The starting design was a 66-residue minibinder of three helices, set against the protein component of ribonuclease P from Eubacteriales.

Target: MIMIVSLRKNNEFQRVYKKGTYKAGRYLVMYVLPNKEGINRIGIAAGKKFGNSVQRNRMKRIIREVYRVSREHMAEGYDIIFMARASVRKAKSPNNKLKAVSVPAYHEIEKEMKRLSSALGMLI

Starting binder: NDEDLWDKMMDLNDELHNEIEEKFGEENFEAALDYWSSIMQPIKKAGLSLKEEIKILEELIKELKQ

Co-folded model of the target and the binder:
């Protein structure tokens, strides 16, 4: 079983974001860009408005685990970003401050990652 | 710095996406996704700096809230 290889540097994230093909869903935007590494490298991004550090880390952990289970069915040789989306459909508080975003369930992310991967031609 | 700009761009991008979805409503969710994608495509093709992209995202959000 091959360990997940991660994107690390900010310029690696920006390159995939700017040059990659992408597809958006309810919970994620998935970006893919061919690389010359022969393996997939993934980045997971969650903006500060997604939630607090616990919520962001929980979302990143869910995305990583879903990817780990799904990777054997994906094309290799791509840099991939999963950008987490925040929900703002809730009513504003009396102080007009944004409320914390609910972290989606594992199965919701699993279904969406499969759909986005299929749309991007990444399923084998 | 570049990390702060990247974080700000991500937050604004998500905010724009959410504002579009609010305008379209849940019934038209898929159309909202397509609309967001059609807006972002020329922005990405233009090769803008993070500062330039941030300015555009801020203006688009302002227009949608009016």

All structures and all effects of sequence changes came from computation, not measurement. The binder's first helix ran from the target's Y17, across M83, to R85. Its second helix lay over the strand carrying the target's Y22 and A24, and the loop between these helices reached the target's R26. The third helix touched the target's Q14 and Y17. Each variant was made from the best design so far, called the parent.

## Variant 1

In the first helix, D to F at position 11 and E to A at position 21 reduced predicted binding. F11 still touched the target's K49 but lacked the aspartate's hydrogen bonds to the backbone there, while A21 gave up a salt bridge to the target's R85. Either polar loss could have mattered.

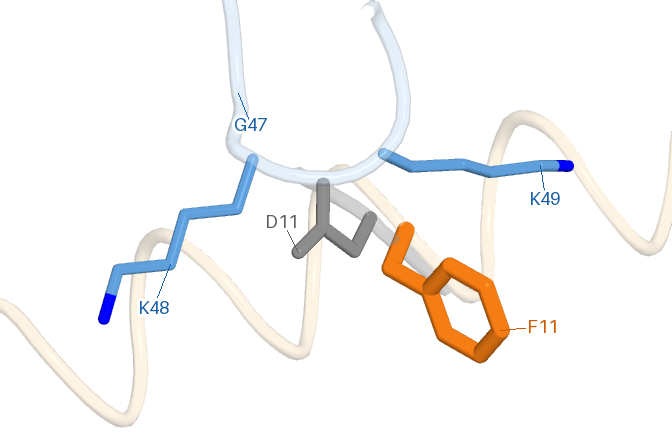
D to F at position 11 beside target G47, K48 and K49, with the old side chain gray, the new one orange and target residues blue. Dashes in these pictures mark polar contacts in a single prediction; the text goes by what most predictions agree on, which may be fewer bonds.

## Variant 2

With E to H at position 26 and D to E at position 34, predicted affinity was lower. Loop residue E26 had formed salt bridges with the target's R26 and R89, and histidine kept neither. D34 had only grazed the target's K23, so the loop change seemed the likelier cause.

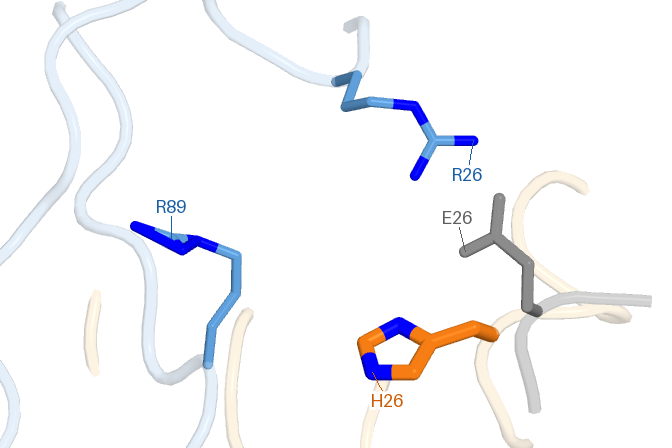
E to H at position 26, with target R26 and R89.

## Variant 3

D to S at position 2 and N to T at position 18 improved predicted binding, and this variant became the parent. Position 2 brushed the target's N10 before and after. Farther along the first helix, threonine traded hydrogen bonds to the target's R85 and A86 for packing against its S87, and the binder's D14 lost a salt bridge. These contacts did not readily explain the gain.

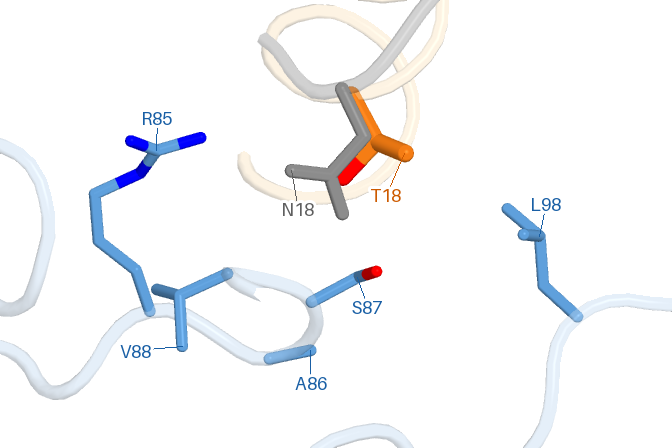
N to T at position 18, near target R85, A86 and S87.

## Variant 4

The combination of E to Q at position 26 and F to Y at position 29 was expected to be a much weaker binder. Neutral glutamine lost the salt bridge to the target's R26, while tyrosine, in the second helix, still lay against that arginine. The missing charge, the added hydroxyl or both may have been responsible.

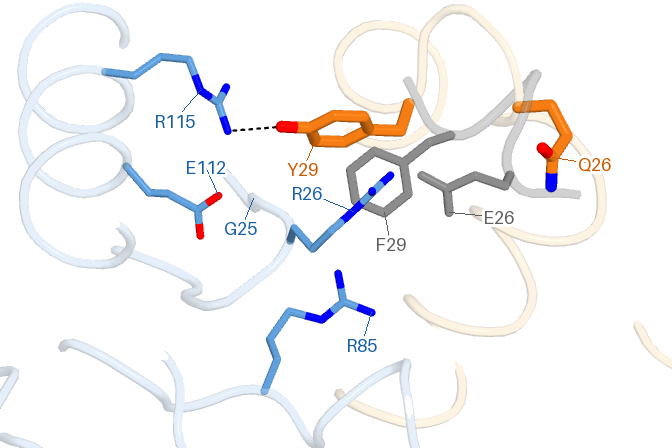
E to Q at position 26 and F to Y at position 29, near target G25 and R26.

## Variant 5

Predicted affinity was far lower after F to V at position 29 and L to K at position 48. In the parent, F29 had rested on the target's R26, and the loop backbone at L48 had hydrogen-bonded to the target's K18. The variant could not be placed reliably, leaving its contacts unknown.

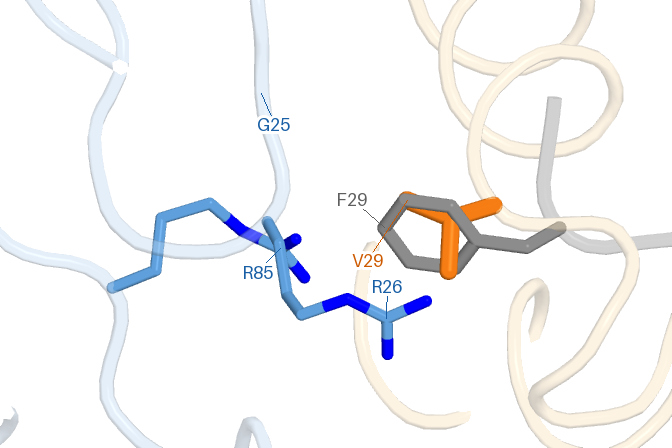
F to V at position 29, overlaid on the parent's pose, with target G25, R26 and R85.

## Variant 6

N to V at position 13 and G to D at position 47 gave higher predicted affinity, and both were carried forward. Valine, in the first helix, replaced a hydrogen bond to the target's Y17 with light contact on its Y17 and Y31. In the second loop, aspartate formed a salt bridge to the target's K18, where glycine had made no lasting contact. The new charge pair or a nonpolar neighbor for the tyrosines could have helped.

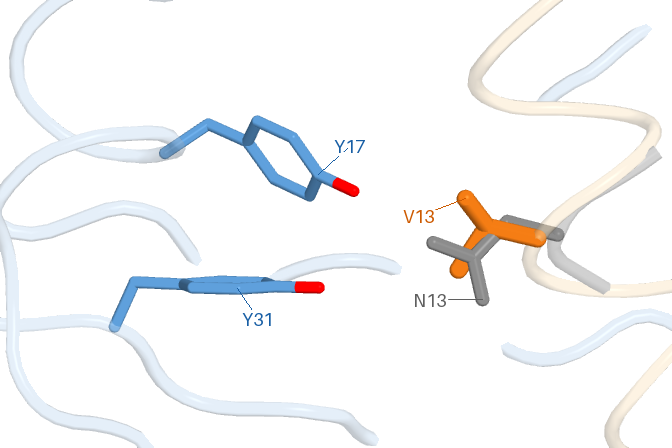
N to V at position 13, with target Y17 and Y31.

## Variant 7

A single substitution, K to I at position 44, sharply reduced predicted binding. From the second helix, lysine had lain against the target's Y17 and Y22 while hydrogen-bonding to the target backbone at Y17 and G20. Isoleucine kept the packing but had no amino group for those bonds, suggesting that nonpolar contact alone was insufficient.

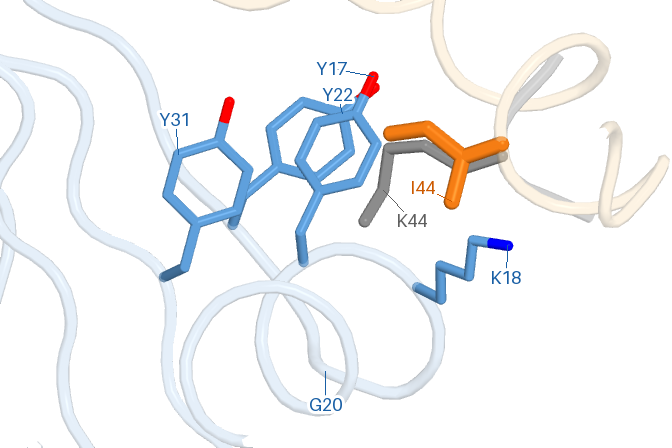
K to I at position 44, among target Y17, K18, G20 and Y22.

## Variant 8

Shortening two acids, E to D at position 26 and E to D at position 53, left predicted affinity much lower. D26 kept the salt bridge to the target's R26. In the third helix, D53 lost glutamate's hydrogen bond and packing with the target's Y17, pairing with its K18 instead. Reach at position 53 probably mattered, though it was not tested alone.

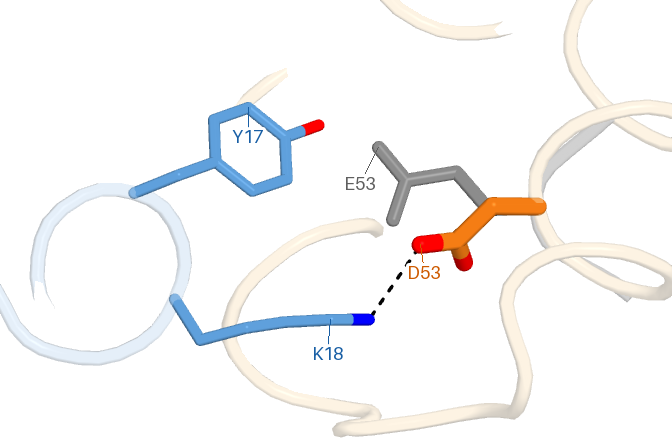
E to D at position 53, with target Y17 and K18.

## Variant 9

On its own, F to I at position 29 greatly reduced predicted binding. Isoleucine lost the contact with the target's R26, and the salt bridge from the binder's E26 disappeared too. The flat ring may have held that arginine where the glutamate could reach it.

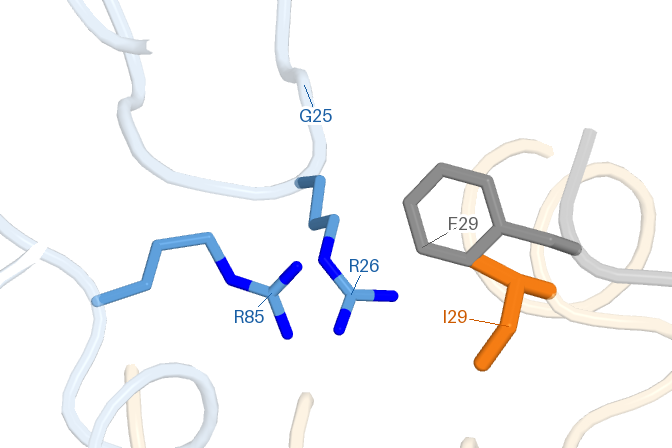
F to I at position 29, near target G25, R26 and R85.

## Variant 10

With H to A at position 17, the design was expected to be a stronger binder and became the parent. Histidine had packed and hydrogen-bonded with the target's R85, which alanine scarcely reached. Elsewhere on the first helix, however, D11 gained contact with the target's G47 and K49, and D14 with its M83. Removing bulk perhaps let the helix settle more snugly.

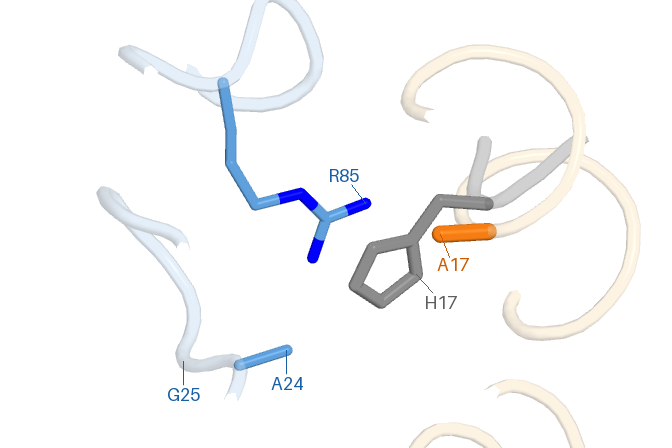
H to A at position 17, with target A24, G25 and R85.

## Variant 11

E to K at position 3 and D to T at position 14 lowered predicted affinity. Position 3 stayed at the fringe, near the target's N10. T14 still packed against the target's M83 and R85, but lost the salt bridge to that arginine and the hydrogen bond to the target's A86 backbone, plausibly the larger cost.

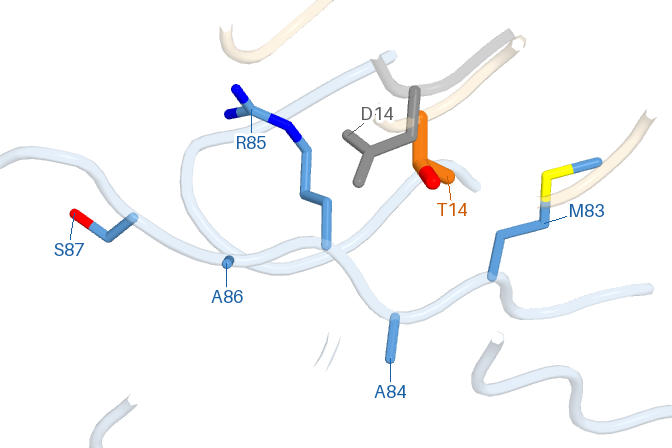
D to T at position 14, beside target M83, R85 and A86.

## Variant 12

Predicted binding was reduced by E to M at position 26 together with L to I at position 50. Isoleucine preserved the third helix's contact with the target's Q14. Methionine could not form the salt bridge to the target's R26, again suggesting a preference for an acid in this loop.

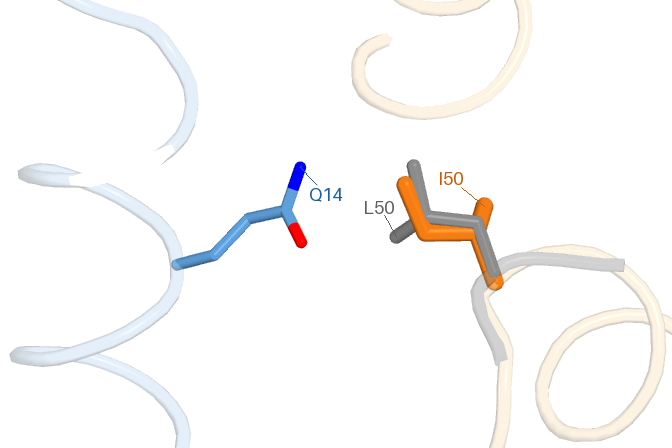
L to I at position 50, with target Q14.

## Variant 13

M to F at position 9 and M to H at position 40 made predicted affinity far lower. F9 stayed on the target's Y17. In the second helix, H40 kept contact with the target's Y22, also reached its Y17 and hydrogen-bonded to its Y31. Meanwhile, the binder's M10 and V13 came away from the target's Y17, as though the new rings had crowded them out.

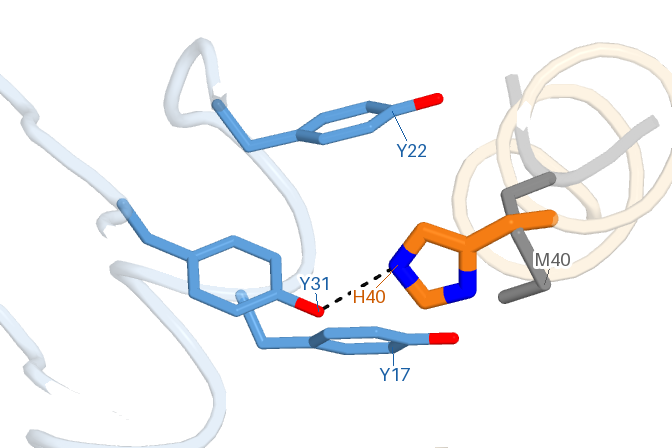
M to H at position 40, among target Y17, Y22 and Y31.

## Variant 14

A much weaker binder was predicted from M to F at position 9 with F to L at position 29. Leucine still touched the target's R26 but offered it no aromatic face. F9 met the target's Y17, which again lost the binder's M10 and V13. Either site could have contributed.

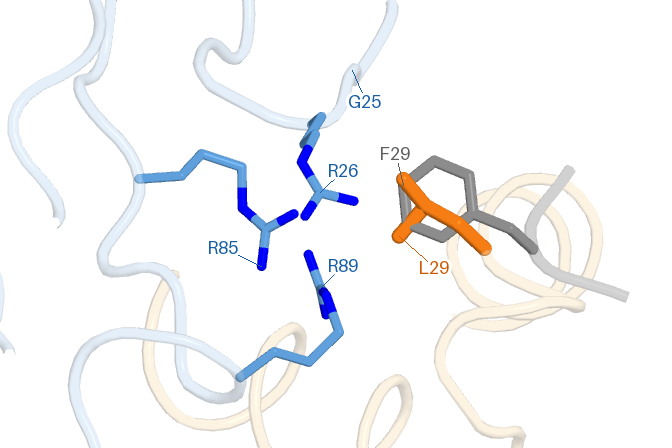
F to L at position 29, near target G25, R26 and R85.

## Variant 15

After D to T at position 14 and W to F at position 36, predicted binding fell steeply. Threonine again lacked aspartate's polar bonds to the target's R85 and A86. In the second helix, tryptophan had covered the target's Y22, A24 and V29, whereas phenylalanine reached only the alanine. The fall exceeded that of variant 11, hinting that the larger ring mattered.

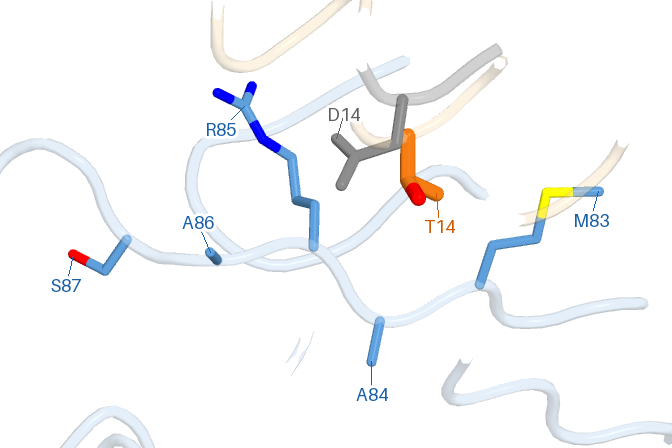
D to T at position 14, along target M83 through S87.

## Variant 16

Pairing M to F at position 9 with M to V at position 10 lowered predicted affinity. V10 kept the target's M83 but exchanged its Y17 for A45. F9 remained on that tyrosine, while the binder's V13 left it. Extra packing by the binder's W6 on the target's I81 and M83 apparently did not compensate.

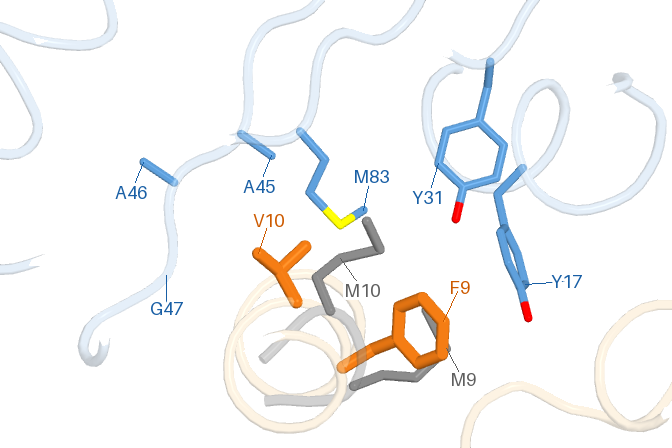
M to F at position 9 and M to V at position 10, with target Y17, A45 and M83.

## Variant 17

D to W at position 14 left predicted binding greatly reduced. Aspartate had fitted against the target's M83, R85 and A86, and with tryptophan no dependable binding arrangement emerged. A bulky, uncharged ring probably did not suit this close, partly polar site.

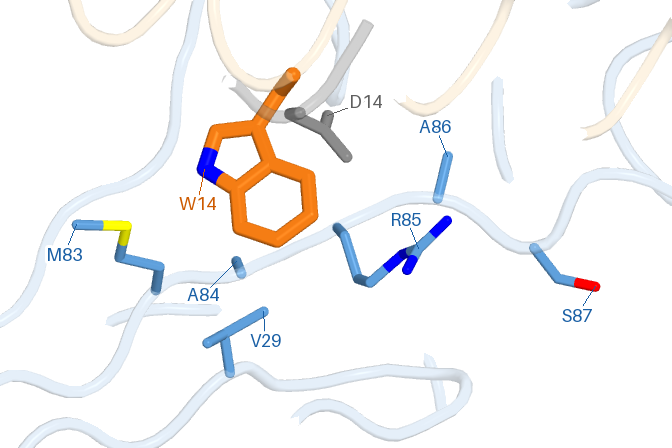
D to W at position 14, near target M83, R85 and A86.

## Variant 18

With M to F at position 9 and Y to E at position 35, predicted affinity was much lower. Neither residue at position 35 made sustained target contact, though an effect on the binder's fold was possible. F9 touched the target's Y17, and the binder's M10 and V13 once more lost it, consistent with crowding.

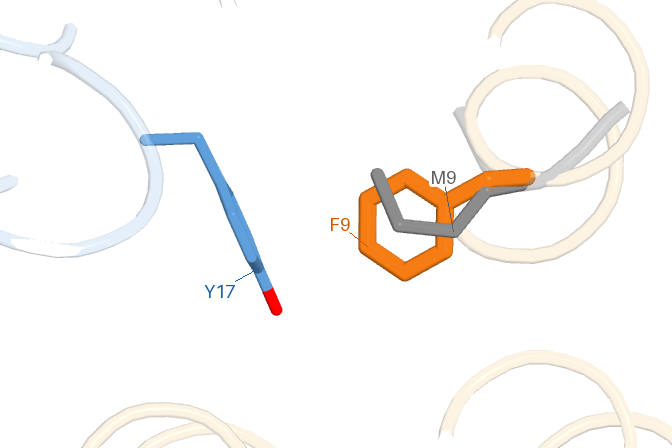
M to F at position 9, with target Y17.

## Variant 19

The variant carrying E to W at position 26 and F to D at position 29 was expected to be a far weaker binder. Tryptophan spread over the target's A24, G25 and R26 in place of the salt bridge, while aspartate lost phenylalanine's contact with that arginine. The acid and the ring apparently could not simply trade places.

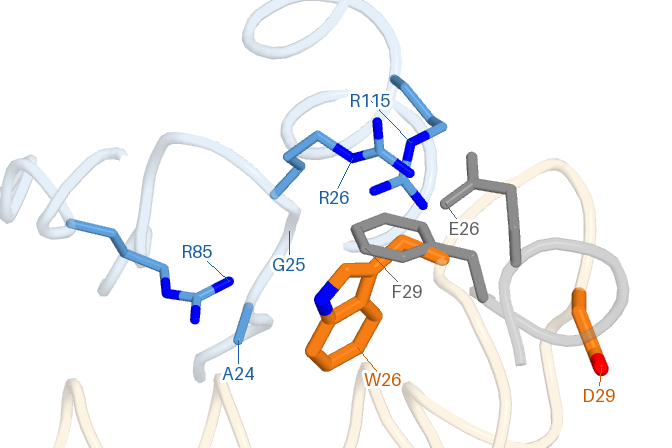
E to W at position 26 and F to D at position 29, with the parent overlaid on the new pose, near target A24, G25 and R26.

## The resulting design

The best design was variant 10, with predicted affinity far higher than at the start. It carried D to S at position 2, N to V at position 13, H to A at position 17, N to T at position 18 and G to D at position 47.

Final binder: NSEDLWDKMMDLVDELATEIEEKFGEENFEAALDYWSSIMQPIKKADLSLKEEIKILEELIKELKQ

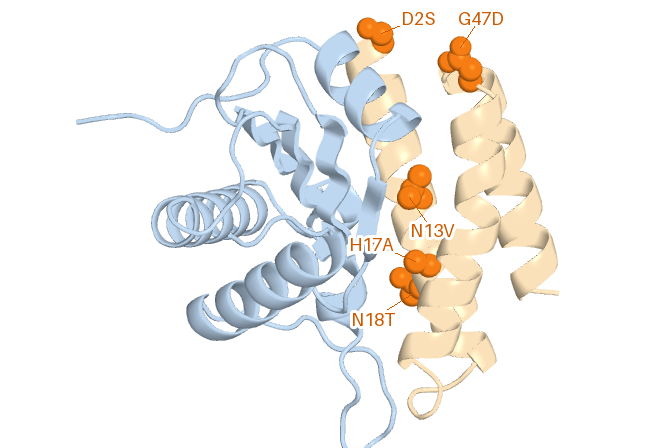
The final complex, with the target pale blue, the binder pale orange and side chains that differ from the start as orange spheres.

The predictions favored a binder that surrounded the target's Y17 with W6, flexible methionines at positions 9 and 10, a small V13, and the long, hydrogen-bonding K44 and E53. They favored broad W36 across the target's strands and phenylalanine at position 29 against its R26. Acids suited the basic rim: binder D11 and E15 by the target's K49, D14 and E21 by its R85, E26 by its R26, and D47 by its K18.

Single substitutions gave the clearest support, for binder D14, a small residue at position 17, F29 and K44; the rest came from paired changes or modelled contacts alone. The predictions argued against bulk at binder positions 9 and 14, smaller side chains at 29, 36 and 53, and trading the polar contacts at 11, 26 or 44 for nonpolar side chains.